# Mutating a nanobody against a Brevundimonas nucleotidyltransferase domain protein

The target was a polymerase beta nucleotidyltransferase domain-containing protein from Brevundimonas, possibly just one domain of it. The site spanned helices, a strand and loops, mixing hydrophobic patches with charged side chains, many of them acidic.

Target sequence: MRRAIALTRLRHLEPTLRGQGVDHLYLFGSVARDEARATSDVDVAFDVRPGASFDAFDQGRICLDLAEALGVSAVDFVERRTFSPRFAREVEPELLRVF

Starting nanobody: QVQLVESGGGSVQAGGSLRLSCAASGNTSNIKSMGWFRQAPGKEREGVAALDLSDGTAYYADSVKGRFTVSLDNAKNTVYLQMNSLKPEDTALYYCAAIAERPYDGRSDIIDTFYWGQGTQVTVSA

The predicted pose of the binder on its target:
Amino acid sequence: MRRAIALTRLRHLEPTLRGQGVDHLYLFGSVARDEARATSDVDVAFDVRPGASFDAFDQGRICLDLAEALGVSAVDFVERRTFSPRFAREVEPELLRVF
Amino acid sequence: QVQLVESGGGSVQAGGSLRLSCAASGNTSNIKSMGWFRQAPGKEREGVAALDLSDGTAYYADSVKGRFTVSLDNAKNTVYLQMNSLKPEDTALYYCAAIAERPYDGRSDIIDTFYWGQGTQVTVSA
């Protein structure tokens, strides 16, 4: 998937995702670098709004909504605060802010 | 990669029962949890039930508690959803989902990846 297409589709979800407790959304990985192949995963990182209730059902529902919007069968949907320090150093420079 | 295949959907009258199955295949040893989501026409997707595979803890949406039971056949990597006392409002497309760990992009870092099936239709008539 091309980076510009992924950004456009994800930005359309902003009101819905904010209503579900997502504070910020980011692309990373091969899509964010505009290097994705047809078989590449789509990597999405997010921040939860402080004080929001956010459980595994919320995460799963959002992943399904993202996968449908992007037209893919699997999505990496990872809370940014769970990045290990090493992973954060490698990924943070390539994070592409969606909202 | 994990593949999920749902089965057991169908039509039933209110008060009836159905049992959904979700068979996982591929790299199943890294699956951390499996569960069920549903979407009725014109409605938002909602979580139904989930099972933490590490300790067997089950979670249910309030709308299905006492009527639905999630369980695991560990030998077959298959999760079941037993649906009893079905109501017309349970009519939906039911999706199986899983969270599995995998190495990120060939690196040593581990990331959780969400997988989902194509869904199986459940229709409950009054």
């Amino acid at each position: 998937m091309r980076r510009a297409i992924a950004l456009t589709r994800l930005r359309h979800l902003e009101p819905t995702l904010r209503g579900q407790g997502v504070d910020h959304l980011y692309l990373f990985g091969s899509v964010a670098r505009d290097e994705a192949r047809a078989t590449s995963d789509v990597d999405v990182a997010f921040d939860v709004r402080p004080g929001a209730s956010f459980d595994a059902f919320d995460q799963g529902r959002i992943c399904l909504d993202l996968a449908e919007a992007l037209g893919v069968s699997a999505v990496d949907f990872v809370e940014r605060r769970t990045f290990s320090p090493r992973f954060a150093r490698e990924v943070e420079p390539e994070l592409l802010r969606v909202f | 990669q994990v593949q999920l295949v749902e089965s057991g959907g169908g039509s039933v009258q209110a008060g009836g029962s159905l049992r959904l199955s979700c068979a996982a295949s591929g790299n199943t040893s890294n699956i951390k949890s499996m569960g069920w989501f549903r979407q009725a026409p014109g409605k938002e997707r909602e979580g139904v039930a989930a099972l933490d595979l590490s300790d067997g803890t089950a979670y249910y949406a309030d709308s299905v508690k006492g009527r639905f039971t999630v369980s695991l056949d560990n030998a077959k990597n298959t999760v079941y959803l037993q649906m009893n006392s079905l109501k017309p409002e349970d009519t939906a497309l039911y999706y199986c989902a899983a969270i599995a760990e995998r190495p990120y992009d060939g690196r040593s870092d581990i990331i959780d990846t969400f997988y989902w099936g194509q869904g199986t239709q459940v229709t409950v008539s009054a």

All structures and binding outcomes here were computed, not measured. Residues are numbered sequentially along each chain, without an antibody numbering scheme.

At the start, the nanobody's framework residues F37, R45 and W116, along with A50 in CDR2, lay against the target helix carrying F57 and L64. Its long CDR3 loop reached target F28, D76 and F87. Mutations below fell in CDR3 unless noted.

## R102Y, Y104D, D109L and D112E

Together, these mutations compromised predicted affinity for the target. Tyrosine at 102 gave up salt bridges to target D41 and D76, while aspartate at 104 only grazed target F87, where tyrosine had packed against both F28 and F87. L109 kept its contact with target F87, and E112 stayed peripheral. Lost charge pairing and aromatic packing may both have mattered. The starting nanobody remained the running best.

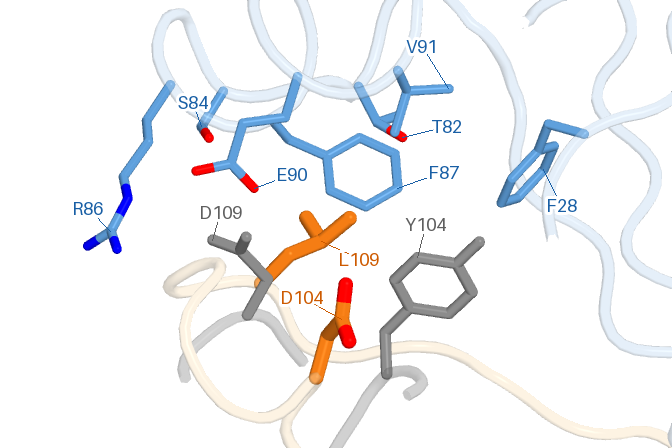
D109L and Y104D near target F28, R86 and F87, with old side chains in gray, new ones in orange and target residues in blue. The close-ups each come from a single predicted structure, whose polar contacts are dashed; some don't hold up in repeat predictions, and the text doesn't count them.

## D112H and F114W

The D112H/F114W variant showed improved predicted binding and became the running best. F114 had rested on target G60, C63 and L64; the larger tryptophan covered A56, Q59, G60 and C63 of that helix. H112 hardly touched the target, but the change removed a negative charge near target D76. Binder Y104 also gained a hydrogen bond to target D43. Either mutation could have supplied the benefit.

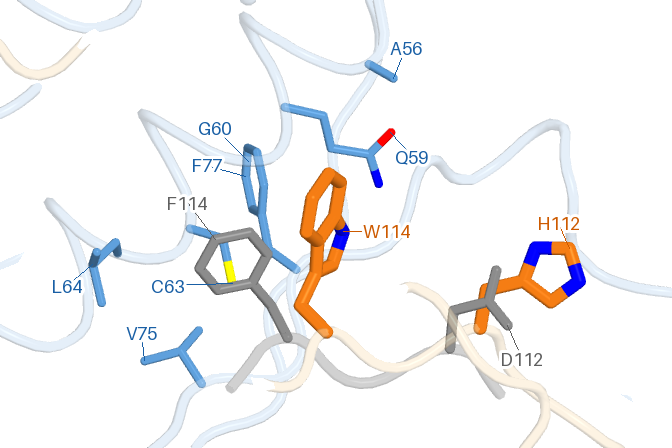
F114W and D112H with target A56, Q59, G60 and C63.

## D109E and I111F

For the D109E/I111F variant, predicted affinity declined. E109 traded an unfavorable approach to target E90 for hydrogen bonds to target S84. F111 retained isoleucine's contacts with target D76 and F87 and added F28, V78 and F83. Binder Y104 lost its hydrogen bond to target D43, but otherwise the contacts offered little explanation.

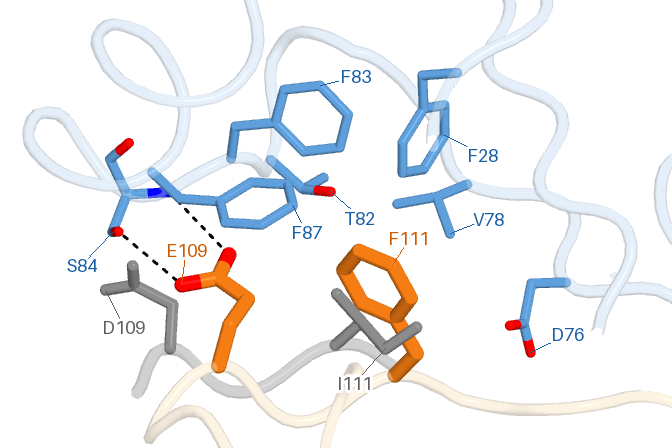
I111F and D109E with target F28, V78, S84 and F87.

## Y104D and D109W

Against the target, the Y104D/D109W variant was predicted to perform far worse than the running best. Y104 had packed against target F28, D43 and F87, whereas aspartate made no lasting contact. W109 spread across target R86, F87 and E90. Replacing an aromatic ring with an acid near target D43 was a plausible cost, though the tryptophan may have contributed.

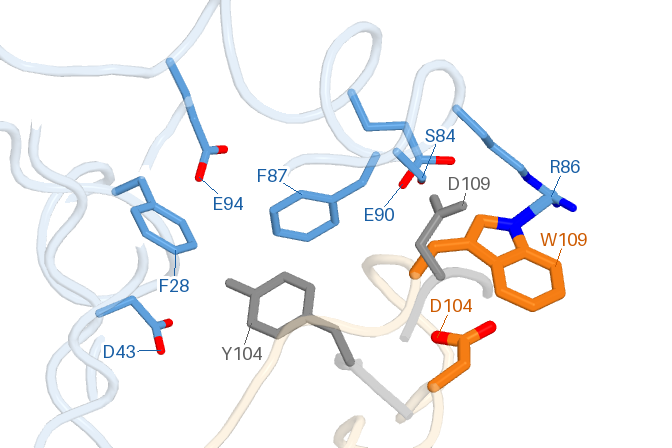
D109W and Y104D with target F28, D43, F87 and E90.

## S108Y and D109Y

The S108Y and D109Y mutations compromised modelled affinity. Serine at 108 had brushed target R86, and tyrosine found no steady partner. Y109 extended aspartate's packing from target F87 to R86 and E90, so the contacts did not readily explain the decline.

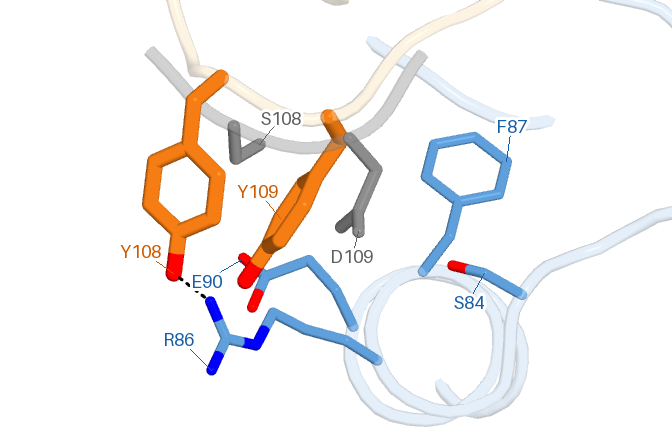
D109Y and S108Y with target R86, F87 and E90.

## I111F

The I111F variant showed reduced predicted binding. Isoleucine had touched target D76 and F87; phenylalanine left D76 and lay against target F28, V78, F83 and F87. That looked like a good hydrophobic match, but the larger ring may have fitted awkwardly in this version of the loop.

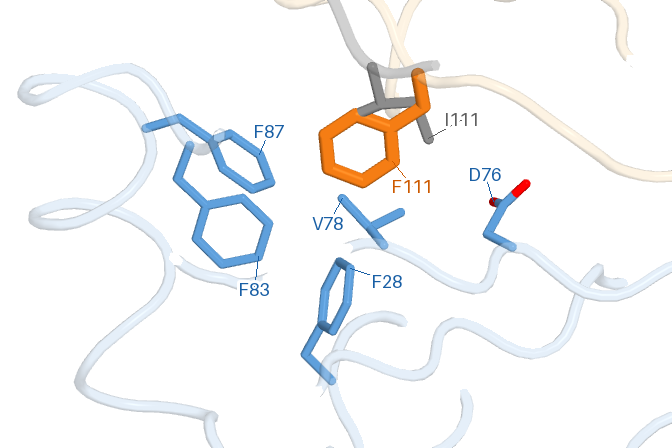
I111F among target F28, D76, V78, F83 and F87.

## A50K and D109E

For the A50K/D109E variant, computed affinity declined sharply. In CDR2, lysine touched target F57 as alanine had. E109 hydrogen-bonded to target S84, and binder Y104 lost contact with target D43. A long, positively charged side chain may have been hard to accommodate beside target F57, but the paired mutations left the cause unresolved.

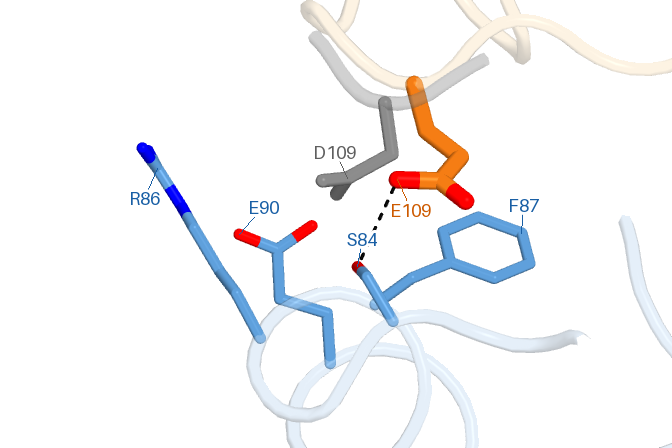
D109E with target S84, R86, F87 and E90.

## R102K and H112Y

Against the target, the R102K/H112Y variant performed better than the running best in the predictions, and both mutations were carried forward. R102 had paired only with target D76 in the running best, while lysine bridged both D41 and D76. Y112, like histidine, merely grazed target V78.

Binder Y104 also left target D43 and formed hydrogen bonds with target E94 and the G29 backbone. This rearrangement may have helped, since several weaker designs had also regained the bridge to target D41.

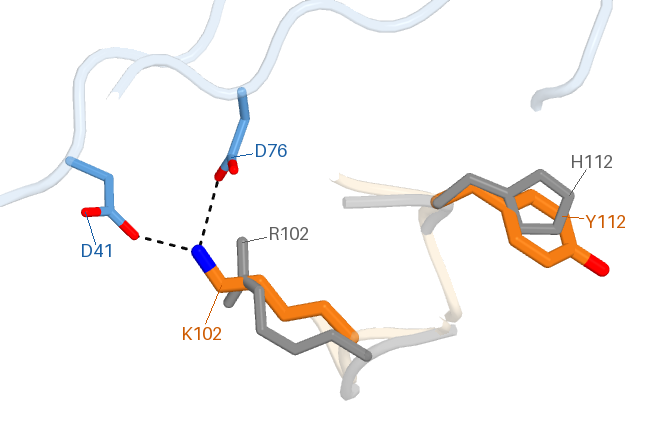
R102K and H112Y with target D41 and D76.

## Y59W, S108H, D109E and T113V

These mutations severely compromised predicted affinity. W59 in CDR2 made firmer contact with target F57, but several polar links disappeared. H108 lost serine's hydrogen bond to target R86, and E109 exchanged a salt bridge with that arginine for a hydrogen bond to target S84. V113 lacked the hydroxyl that had bonded to target D76. Together, these losses probably outweighed the added packing.

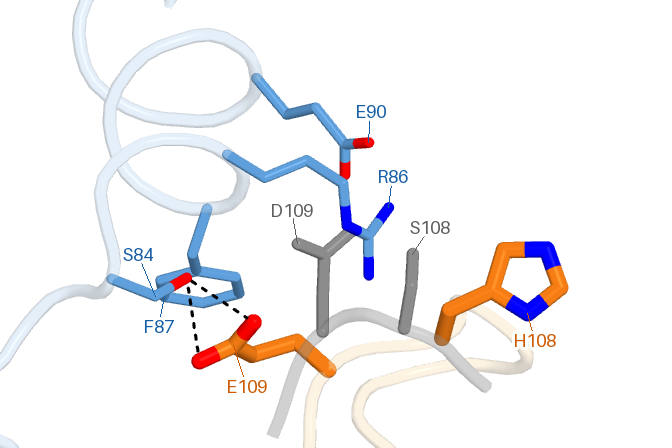
D109E and S108H with target S84, R86 and F87.

## Y104L and D105N

The Y104L/D105N variant showed essentially unchanged predicted binding and was not kept. Leucine still touched target F87 but lost tyrosine's packing against F28 and its hydrogen bonds to G29 and E94. Neither residue at 105 made steady contact. Set beside the Y104D designs, this suggested that hydrophobic bulk at 104 mattered more than the hydroxyl.

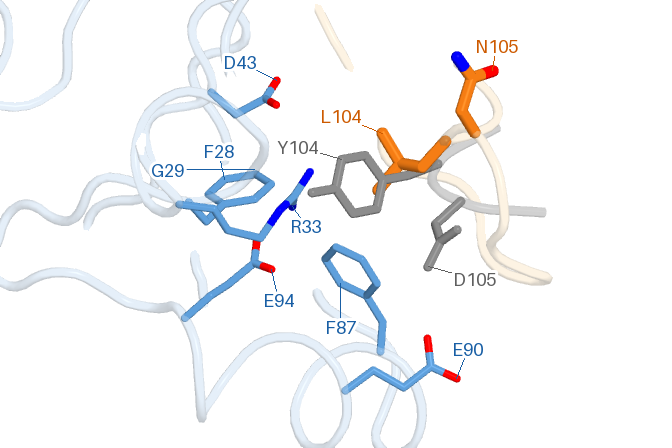
Y104L and D105N with target F28, G29, F87 and E94.

## W114H

For the W114H variant, predicted affinity fell steeply. Tryptophan had covered target Q59, G60 and C63. Histidine retained only C63 of these, while adding a backbone hydrogen bond to target V75. Glycine leaves an open patch on a helix, and the smaller, more polar ring probably covered it poorly.

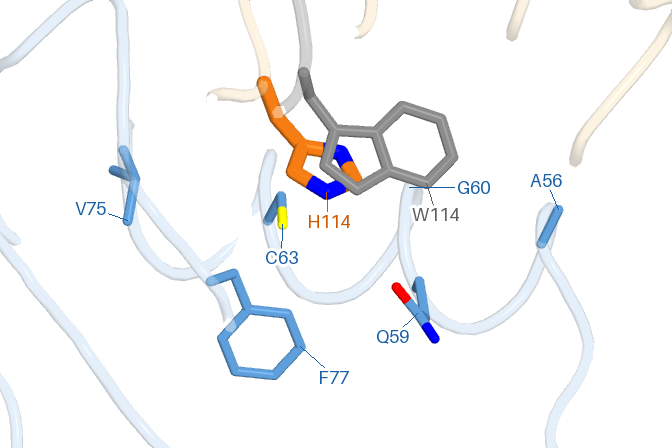
W114H with target Q59, G60, C63 and V75.

## I111F alongside K102 and Y112

This time, the I111F variant was predicted to outperform the running best, and it was kept. Phenylalanine preserved isoleucine's contacts with target D76, V78 and F87 and added F28. Binder Y104 gained contacts with target R33 and V91.

The same mutation had hurt before R102K and H112Y were present. Those changes may have let the loop seat the ring without giving up its contact with target D76.

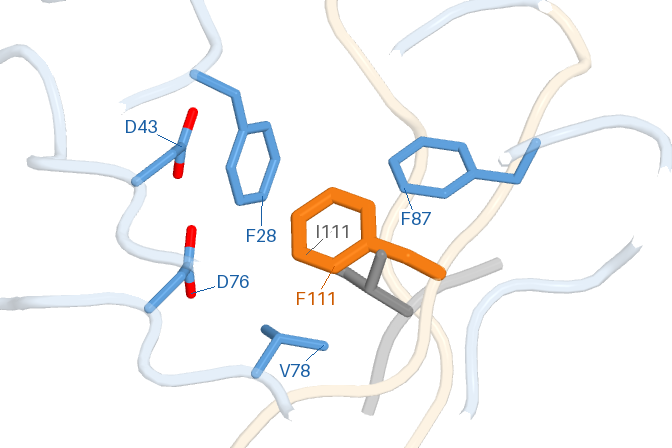
I111F among target F28, D76, V78 and F87.

## K102H and W114Q

The K102H and W114Q mutations greatly compromised predicted affinity. The complex could not be modelled reliably, so the new contacts were unknown. Mostly neutral histidine would be a poor substitute for the lysine bridging target D41 and D76, and glutamine lacked the ring that had covered the helix around target G60. Either loss could have been damaging.

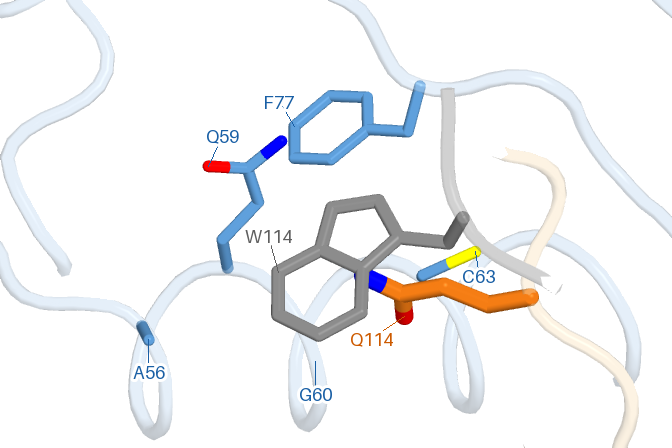
W114Q with target A56, Q59, G60 and C63.

## S108P

The S108P variant showed about the same predicted binding and was not kept. Proline lost serine's hydrogen bond to target R86 and only brushed that residue, suggesting that the bond was dispensable here.

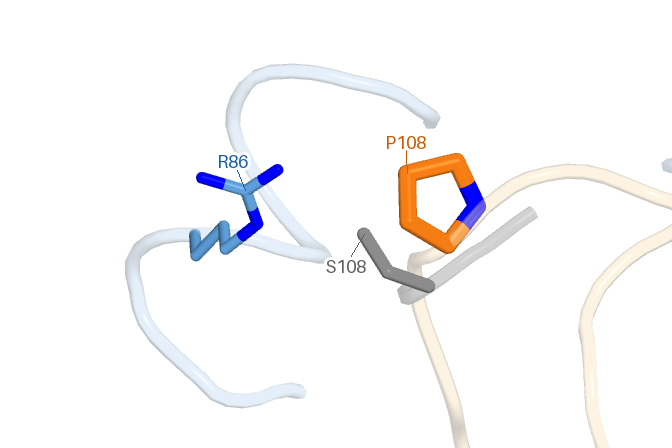
S108P beside target R86.

## E101A, D109E, I110L and W114F

For this variant, predicted affinity improved, making it the running best. E109 packed against target R86 and E90, losing both aspartate's salt bridge to the former and its close like-charge approach to the latter. F114 kept target Q59 and G60 covered but released A56 and C63. Position 101 still made no steady contact, and 110 still grazed target F87. Removing binder E101's charge might have suited the acidic site, but the contacts singled out no cause.

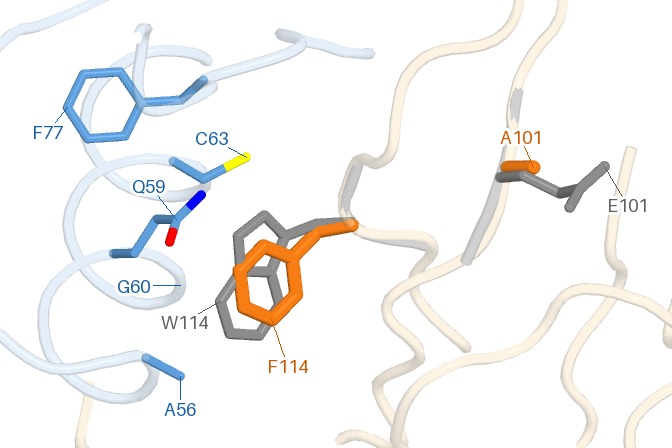
W114F and E101A with target A56, Q59, G60 and C63.

## A50D and R107P

Against the target, the A50D/R107P variant was predicted to perform on par with the running best, which stayed in place. D50 in CDR2 still touched target F57. Proline removed arginine's salt bridges to target E90 and E94, but also its likely repulsion from target R33. These effects may have offset each other.

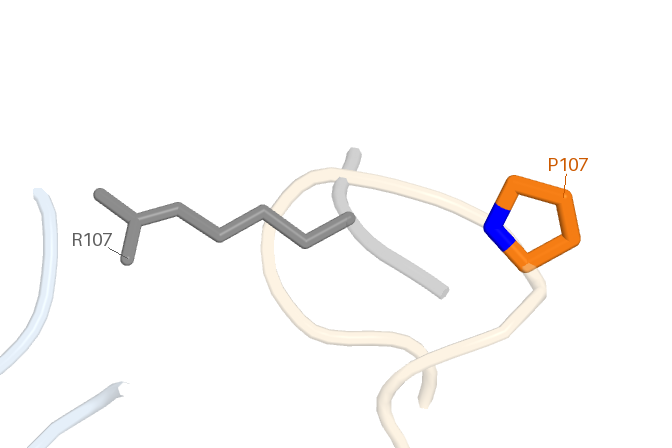
R107P, with the old binder laid onto the new pose and no target residue close enough to draw.

## The final design

The best design carried E101A, R102K, D109E, I110L, I111F and D112Y, with position 114 back at phenylalanine. It was predicted to bind far better than the starting nanobody, through a confidently modelled interface.

Final sequence: QVQLVESGGGSVQAGGSLRLSCAASGNTSNIKSMGWFRQAPGKEREGVAALDLSDGTAYYADSVKGRFTVSLDNAKNTVYLQMNSLKPEDTALYYCAAIAAKPYDGRSELFYTFYWGQGTQVTVSA

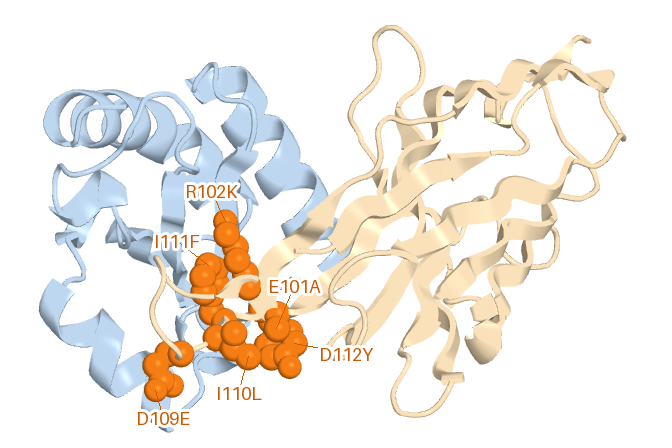
The final complex, with the target in pale blue, the binder in pale orange and side chains that differ from the start as orange spheres.

## What this target wants from a binder

The predictions favor hydrophobic cover over two patches. On the helix around target F57, G60 and L64, binder F37, A50 and W116 supplied packing, with phenylalanine or tryptophan preferred at 114. Around target F28 and F87, they favor tyrosine or leucine at 104 and a hydrophobic residue at 111, where phenylalanine helped only after K102 and Y112 were in place.

They also favor partners for the target's acids. In the best design, binder K102 bridged target D41 and D76, binder T113 hydrogen-bonded to target D76, and binder R45, never mutated, paired with target D65 and E68.

The predictions argue against smaller polar residues at 114. Less certainly, because the mutations came in groups, they disfavor aspartate at 104, lysine at 50, large hydrophobic residues at 109 and loss of the positive charge at 102. Extra contacts alone did not ensure better predicted binding, so each side chain is best judged within the loop that will carry it.